How does a binder grip a surface where greasy side chains lie among charged and polar ones? Covering nonpolar atoms is favorable, but each polar group stripped of water needs a new partner. That is the problem posed by this site on the probable RNA 3'-terminal phosphate cyclase-like protein of Arabidopsis thaliana.

The target sequence is: MVMMKKMKGSQSFRQRLLLSTLSSTPISIDEIRADETIPGLRPHEVNLLRLLEIVTDDAVVDINETGTRLKYKPGTIVGGKNLVHSCSLSRSIGYYLEPLLLLGLFGKKPLSIRLKGITNDPRDASVDTFRSTTLNIIKRFGVPAEDLELKIEARGVAPNGGGEVLLTVPNIKTLSAVHWVEEGMVKKIRGTTFSTRVTSDFEHSMRFAARGIFNNLLPDVHIFQDHRAGAQAGKSPGYGISLAAETTTGCFISADTTVSCERPDETGELDVEKKERSPAEDTGVEVASWLLQEIEKGGVVDSTHQGLLFLLCALSEQDVSKVRVGTLSPYAVETLRNIKEFLGVKFAIKPDPLTGTVILKCTGSGLINLSRKLS

The starting nanobody, which has no reliable predicted placement on it, is: EVQLVESGGGLVQPGRSLTLSCAASGFTFSSYAYGWYRQAPGKQRELVAAISGGSTLYADSVKGRFTISRDNAKNSIYLQMNSLRPEDTALYYCARGHKYLVPYFDYWGQGTQVTVSS

Structure prediction before any mutation:
Amino acid sequence: MVMMKKMKGSQSFRQRLLLSTLSSTPISIDEIRADETIPGLRPHEVNLLRLLEIVTDDAVVDINETGTRLKYKPGTIVGGKNLVHSCSLSRSIGYYLEPLLLLGLFGKKPLSIRLKGITNDPRDASVDTFRSTTLNIIKRFGVPAEDLELKIEARGVAPNGGGEVLLTVPNIKTLSAVHWVEEGMVKKIRGTTFSTRVTSDFEHSMRFAARGIFNNLLPDVHIFQDHRAGAQAGKSPGYGISLAAETTTGCFISADTTVSCERPDETGELDVEKKERSPAEDTGVEVASWLLQEIEKGGVVDSTHQGLLFLLCALSEQDVSKVRVGTLSPYAVETLRNIKEFLGVKFAIKPDPLTGTVILKCTGSGLINLSRKLS
Amino acid sequence: EVQLVESGGGLVQPGRSLTLSCAASGFTFSSYAYGWYRQAPGKQRELVAAISGGSTLYADSVKGRFTISRDNAKNSIYLQMNSLRPEDTALYYCARGHKYLVPYFDYWGQGTQVTVSS
Repeated sequence: MVMMKKMKGSQSFRQRLLLSTLSSTPISIDEIRADETIPGLRPHEVNLLRLLEIVTDDAVVDINETGTRLKYKPGTIVGGKNLVHSCSLSRSIGYYLEPLLLLGLFGKKPLSIRLKGITNDPRDASVDTFRSTTLNIIKRFGVPAEDLELKIEARGVAPNGGGEVLLTVPNIKTLSAVHWVEEGMVKKIRGTTFSTRVTSDFEHSMRFAARGIFNNLLPDVHIFQDHRAGAQAGKSPGYGISLAAETTTGCFISADTTVSCERPDETGELDVEKKERSPAEDTGVEVASWLLQEIEKGGVVDSTHQGLLFLLCALSEQDVSKVRVGTLSPYAVETLRNIKEFLGVKFAIKPDPLTGTVILKCTGSGLINLSRKLS
Repeated sequence: EVQLVESGGGLVQPGRSLTLSCAASGFTFSSYAYGWYRQAPGKQRELVAAISGGSTLYADSVKGRFTISRDNAKNSIYLQMNSLRPEDTALYYCARGHKYLVPYFDYWGQGTQVTVSS
């Protein structure tokens, strides 16, 4: 009889499923929003379970009538080609990309999957950030660069989405441990603006405002426009900007945001008290300022990528990884707890008061892809 | 008060070497990045080399010939200049800047003259 790991509450749902699947640990989660007006799992959480059933074999999902209890027996990660998944519109494609990137690495076959939904939303990292920054972080751990790719086929924003990406992930045997403590100096900034079903003048305004901040700081700044029309523009009007700074030691620090008329809340219902669109100039200034704040914090990744960094370190070979980050985000702290709970990996944490950064060290769990086809 | 004081300039023949020094005071030395800039008569100030933590950056015109270094115990920055050429003639400035942003610098020294002539 296989003992289920017993858990409570709605917190860390995505990471719990990810770590359950990677560690082949069945889980039982009770009291999922049991005291809320609308109890139980949210549409994007149920949709993640469906995605797991697509990319694994023999997963067992048992949800009670109210969605307040989940029993999950993870399947074997298979991967495969020609897969398609329609993501829930209550969150963006980015919600699904993070776990899917890690799962795909440990599949029997390489993963090639089309994801349909919202490409850009401020609640999740944008597909631009995944392409510019997230994939580069993963590649540091020994993942083949040419086989890890994200193509943006169409853009979509809240509420109706209509975006589409093609994700390609190689299957690997192991992740390498890293020694990654030097931030370097920012040598260039790259960015992308986009617009869907609105004037491309919003992109000009965002780009101009962001460049106004950076022109006094460094010379190598290029922000590209990506105005989408027709089928590639999705089903809702919106615009946004994604920025990434590259350092002399190969670190990437990013920030992004998206402006849309309205978006679904986490229950899947449209927010009746939706915010008005911000002026495009203010949006450009906001993201440029956030990028500078993330740079100022130090560390080899921005605060939103700390969790992924720690997951990669903990999943890596049984050798020491050492990484430097800025002030730990709440999501990063939660990630460290989940890693200990599922993998038994403990991080040594040493603050550096002279720089305001933190050094973390662990010995990786040594996850090996036993399903990987070698020949 | 923030101070950066350059020294080590002078007249030198082509092909010879020279070491510039910059003494910093009035702030926490390890919290910043540093650079050497130069300005020849009639030209704009240009970055020569920068250092932040263990990372360095060099202008293409000096790469392989110049080496920037720092000594946190002495609050000092150095520029070792080898294989000097007449086009290296300039007023050389030490600068302090943001730890992670190059070429933005918020404080400059007064400069030290380097003249390379046969």

All structures and binding effects here are computed predictions, not laboratory measurements. Numbering runs sequentially along each chain, without an antibody scheme, and mutations always belong to the binder.

What happens with L101Y/P103T, both in CDR3, the third binding loop? The pair is expected to make no difference. It adds an aromatic ring and frees the backbone from proline, but the nanobody still finds no definite position. The start remains the running best.

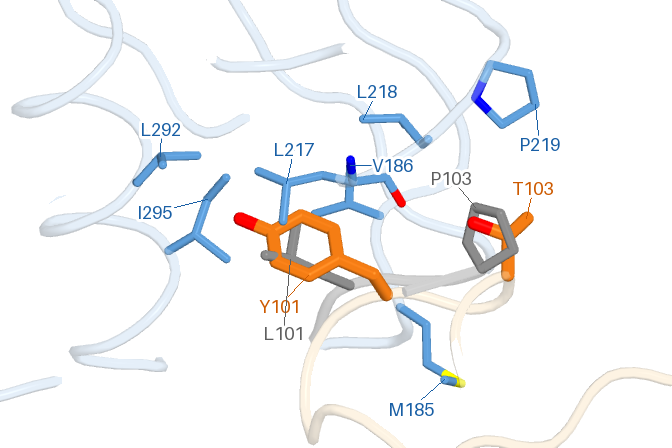
L101Y/P103T is shown with target V186, L217 and P219, old side chains in gray, new ones in orange and target residues in blue. These views use one predicted model apiece and draw its polar contacts as dashes; the text goes by what most predictions agree on, which may be fewer bonds.

What about Y100R/P103T? Predicted binding stays just as poor. Trading a CDR3 ring for a positive charge leaves the placement unresolved, so neither mutation is kept.

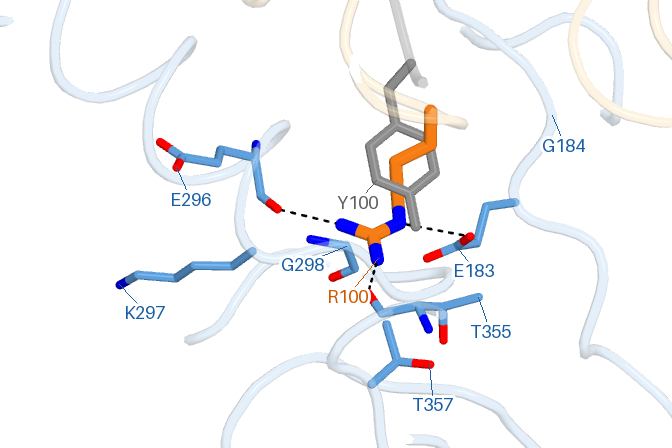
Y100R is shown with target E183, E296 and G298.

And G54K/P103T, which puts a lysine in CDR2? Again, no change in binding is expected. The model cannot settle on a complex with either glycine or lysine, and the start stands.

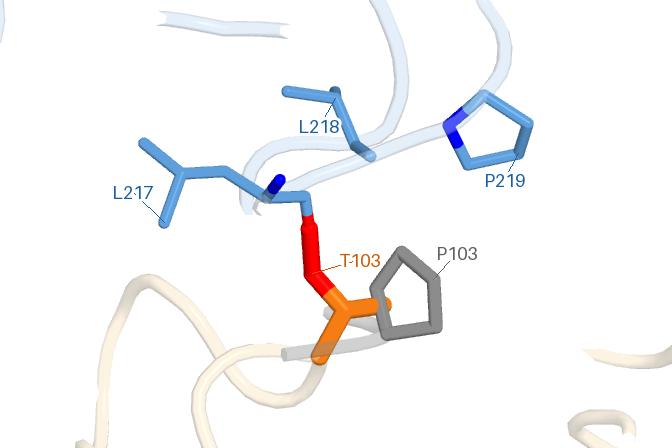
P103T is shown with target L217, L218 and P219.

How does L101W/P103T fare? It is expected to help, and becomes the running best. It differs from the first variant only at 101, so tryptophan outdoes tyrosine in this setting. Its larger nonpolar surface may be why, but the placement is still too uncertain to supply contacts.

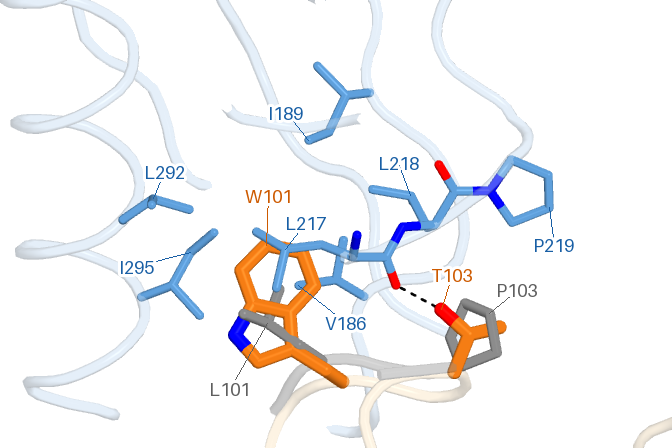
L101W/P103T is shown with target V186, L217, P219 and L292.

What does W101F do alone? The smaller ring is expected to hurt, so tryptophan stays. That fits a benefit from ring size in this background, although neither design has trustworthy contacts to explain it.

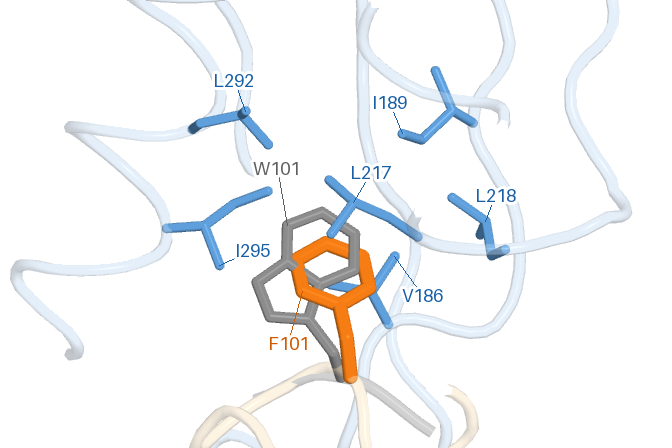
W101F is shown with target V186, L217, L292 and I295.

Suppose that mutation comes with two others, as G54D/H98R/W101F? This variant is expected to help greatly, and takes over as the running best. A defined interface appears. In CDR3, F101 nestles against target V186, L217, L292 and I295, a hydrophobic patch suited to a phenyl ring, while R98 lies against target L217 and L292. In CDR2, D54 forms a salt bridge with target R324, though it also sits near the like charge of target D352.

Since W101F alone is unfavorable, the gain over that variant comes from G54D/H98R, whose separate shares are unknown.

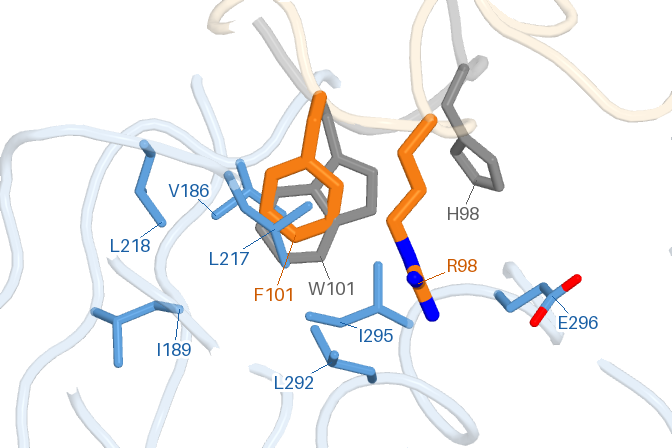
H98R/W101F is shown with target V186, L217, L292 and I295.

What follows from D54K/L57I/T103E? It is expected to hurt, with some doubt, and is set aside. K54 gives up the salt bridge to target R324 and rests against target E182, while I57 meets target M185 as leucine does. E103 keeps contact with target P219 but loses threonine's hydrogen bond to the backbone of target L217. Binder A50, R98 and Y104 also lose touch with target M185, L217 and N215, respectively. The losses are scattered, and no single mutation can be blamed.

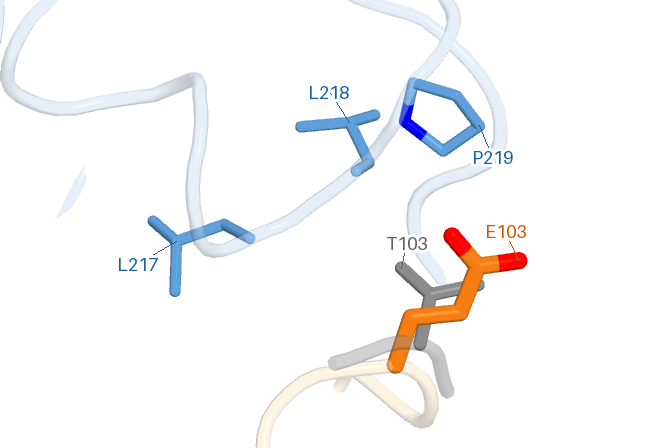
T103E is shown with target L217, L218 and P219.

Where does A33V/D54G/Y107S lead? Binding is expected to stay about level, and the running best is unchanged. V33 in CDR1 gains contact with target M185, G54 drops the salt bridge and only grazes target E183 and T355, and position 107 has no lasting contact either way. Binder T103 picks up target L218 but loses its hydrogen bond, while binder A50 and S55 leave target M185. Either gains offset losses, or the salt bridge is worth little, perhaps because target D352 repels the aspartate.

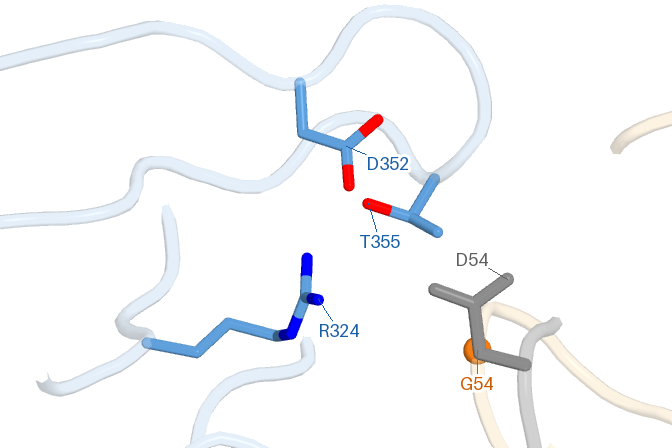
D54G is shown with target R324, D352 and T355.

What of S52T/D54G/L57I/F105M/Y107V? Together these are expected to help, and all are carried into a new running best. The contacts do not show why. T52 and I57 lean on target M185 like their predecessors, binder S55 loses that contact, and G54 exchanges the salt bridge for a faint brush with target E182, E183 and T355. CDR3 positions 105 and 107 have no steady partner on the target before or after, so any contribution from them may come through loop shape.

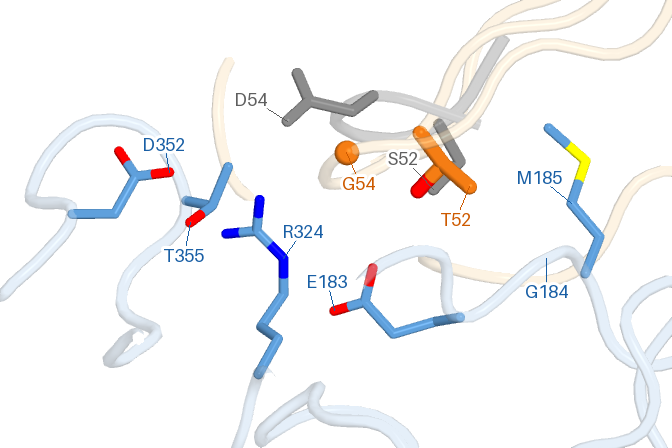
S52T/D54G is shown with target E183, M185, R324 and T355.

How would T52M/Y100E/Y104I turn out? It is expected to hurt badly, and is discarded. In the running best, T52 touches target M185, and Y104 spreads across target N215 through P219. Y100 hydrogen-bonds to target E183, lies against it and target I295, E296 and G298, and pairs its backbone with that of target V186. After the mutations, no dependable complex remains. Removing two broad rings and placing a carboxylate near target glutamates are plausible causes, but their effects cannot be separated from that of T52M.

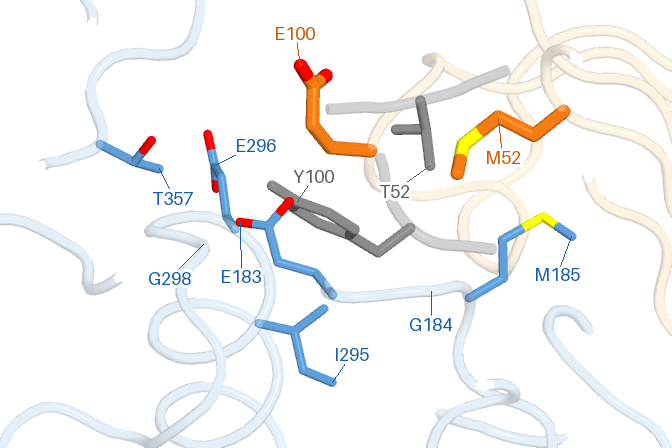
T52M/Y100E is shown with target E183, M185, I295 and E296.

What comes of Y34M/T52S/R96A/T103D? The combination is expected to help, and becomes the running best. Neither position 34 in CDR1 nor 96 in CDR3 holds the target before or after, and S52 stays against target M185. D103 loses threonine's hydrogen bond to the target L217 backbone but now touches target L218 as well as P219. Binder A50 leaves target M185, while the G54 backbone gains a hydrogen bond to target E183, and binder S55 gains one to that residue's backbone. A better seated CDR2 may explain the result, though no one mutation can claim it.

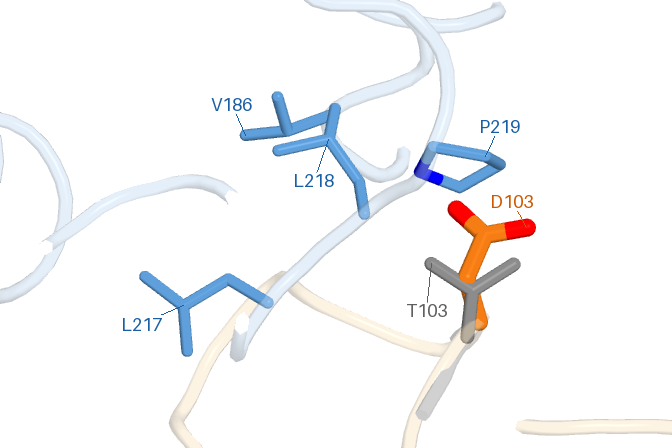
T103D is shown with target L217, L218 and P219.

What does exchanging one aromatic for another, Y100W, do? A large loss of binding is predicted, so tyrosine stays. Y100's network with target E183, V186, I295, E296 and G298 gives way to a complex the model cannot place. The bulkier indole may fit poorly, and it lacks tyrosine's hydroxyl. Glutamate, in the earlier variant, likewise cannot offer a compact ring with a hydrogen-bond donor.

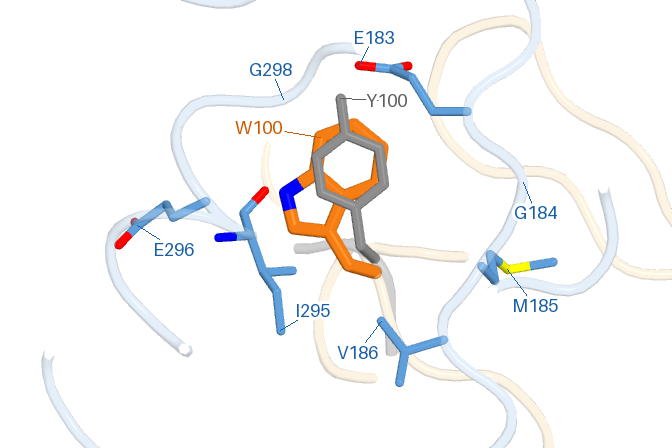
Y100W is shown with target E183, V186, I295 and E296.

And I57M/A96K? This is expected neither to help nor to hurt appreciably, and is not adopted. M57 covers target M185 and T248 just as isoleucine does, consistent with one nonpolar side chain standing in for another. K96, like alanine, makes no persistent target contact.

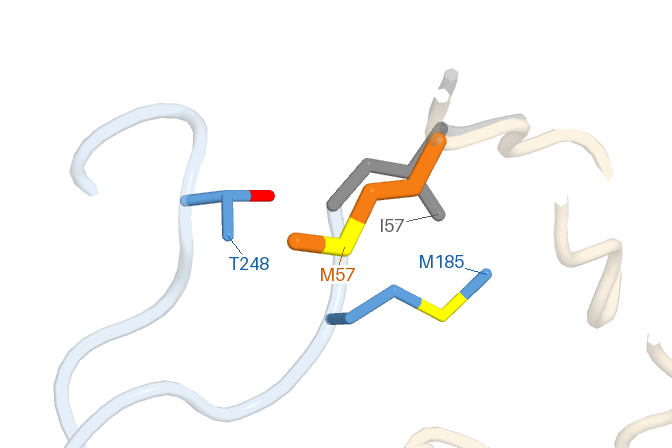
I57M is shown with target M185 and T248.

What about I57M/A96R? Predicted binding is again much the same, and the running best holds. M57 keeps target M185 but not T248, the binder's G54 backbone loses its hydrogen bond to target E183, and R96 finds no stable partner on the target. Neither lost contact therefore seems decisive.

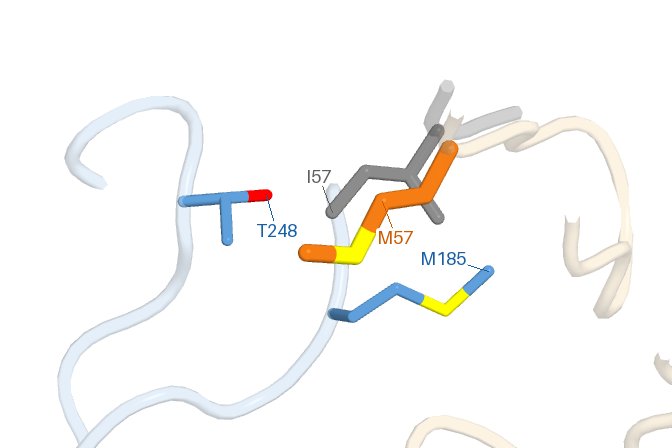
I57M is drawn beside target M185 and T248.

The best design overall comes from the Y34M/T52S/R96A/T103D variant. It carries Y34M/L57I/R96A/H98R/L101F/P103D/F105M/Y107V relative to the start, and is predicted to bind far better, through a confidently modelled interface.

Its sequence is: EVQLVESGGGLVQPGRSLTLSCAASGFTFSSYAMGWYRQAPGKQRELVAAISGGSTIYADSVKGRFTISRDNAKNSIYLQMNSLRPEDTALYYCAAGRKYFVDYMDVWGQGTQVTVSS

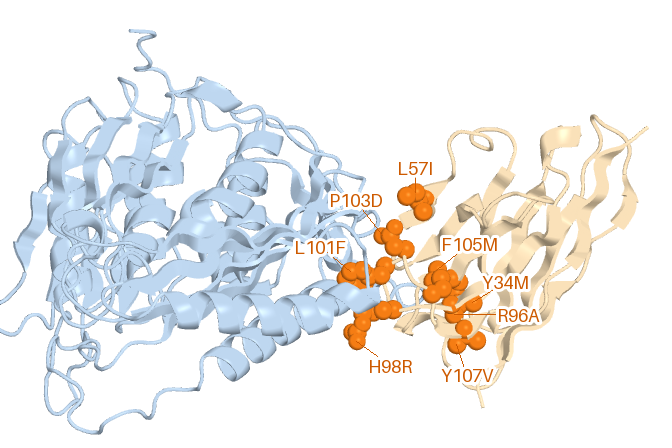
The whole final complex shows the target in pale blue and the binder in pale orange, with side chains that differ from the start as orange spheres.

So what does this target want? The predictions favor an aromatic CDR3: tyrosine at 100 to hydrogen-bond with target E183, a hydrophobic ring at 101 against target V186, L217, L218, L292 and I295, and tyrosine at 104 along target N215 through P219, though 104 is never tested alone. Around these, binder R98 contacts target L217, K99 bonds to the target T355 backbone, and a short polar residue at 103 sits by target P219.

They also favor surrounding target M185 with binder V102, a small residue at 52 and a nonpolar one at 57, while binder G54 and S55 supply hydrogen bonds around target E183 and G184. Position 96 looks tolerant, and the salt bridge to target R324 appears optional. What the predictions most discourage is tryptophan at 100, or replacing both interface tyrosines while enlarging residue 52.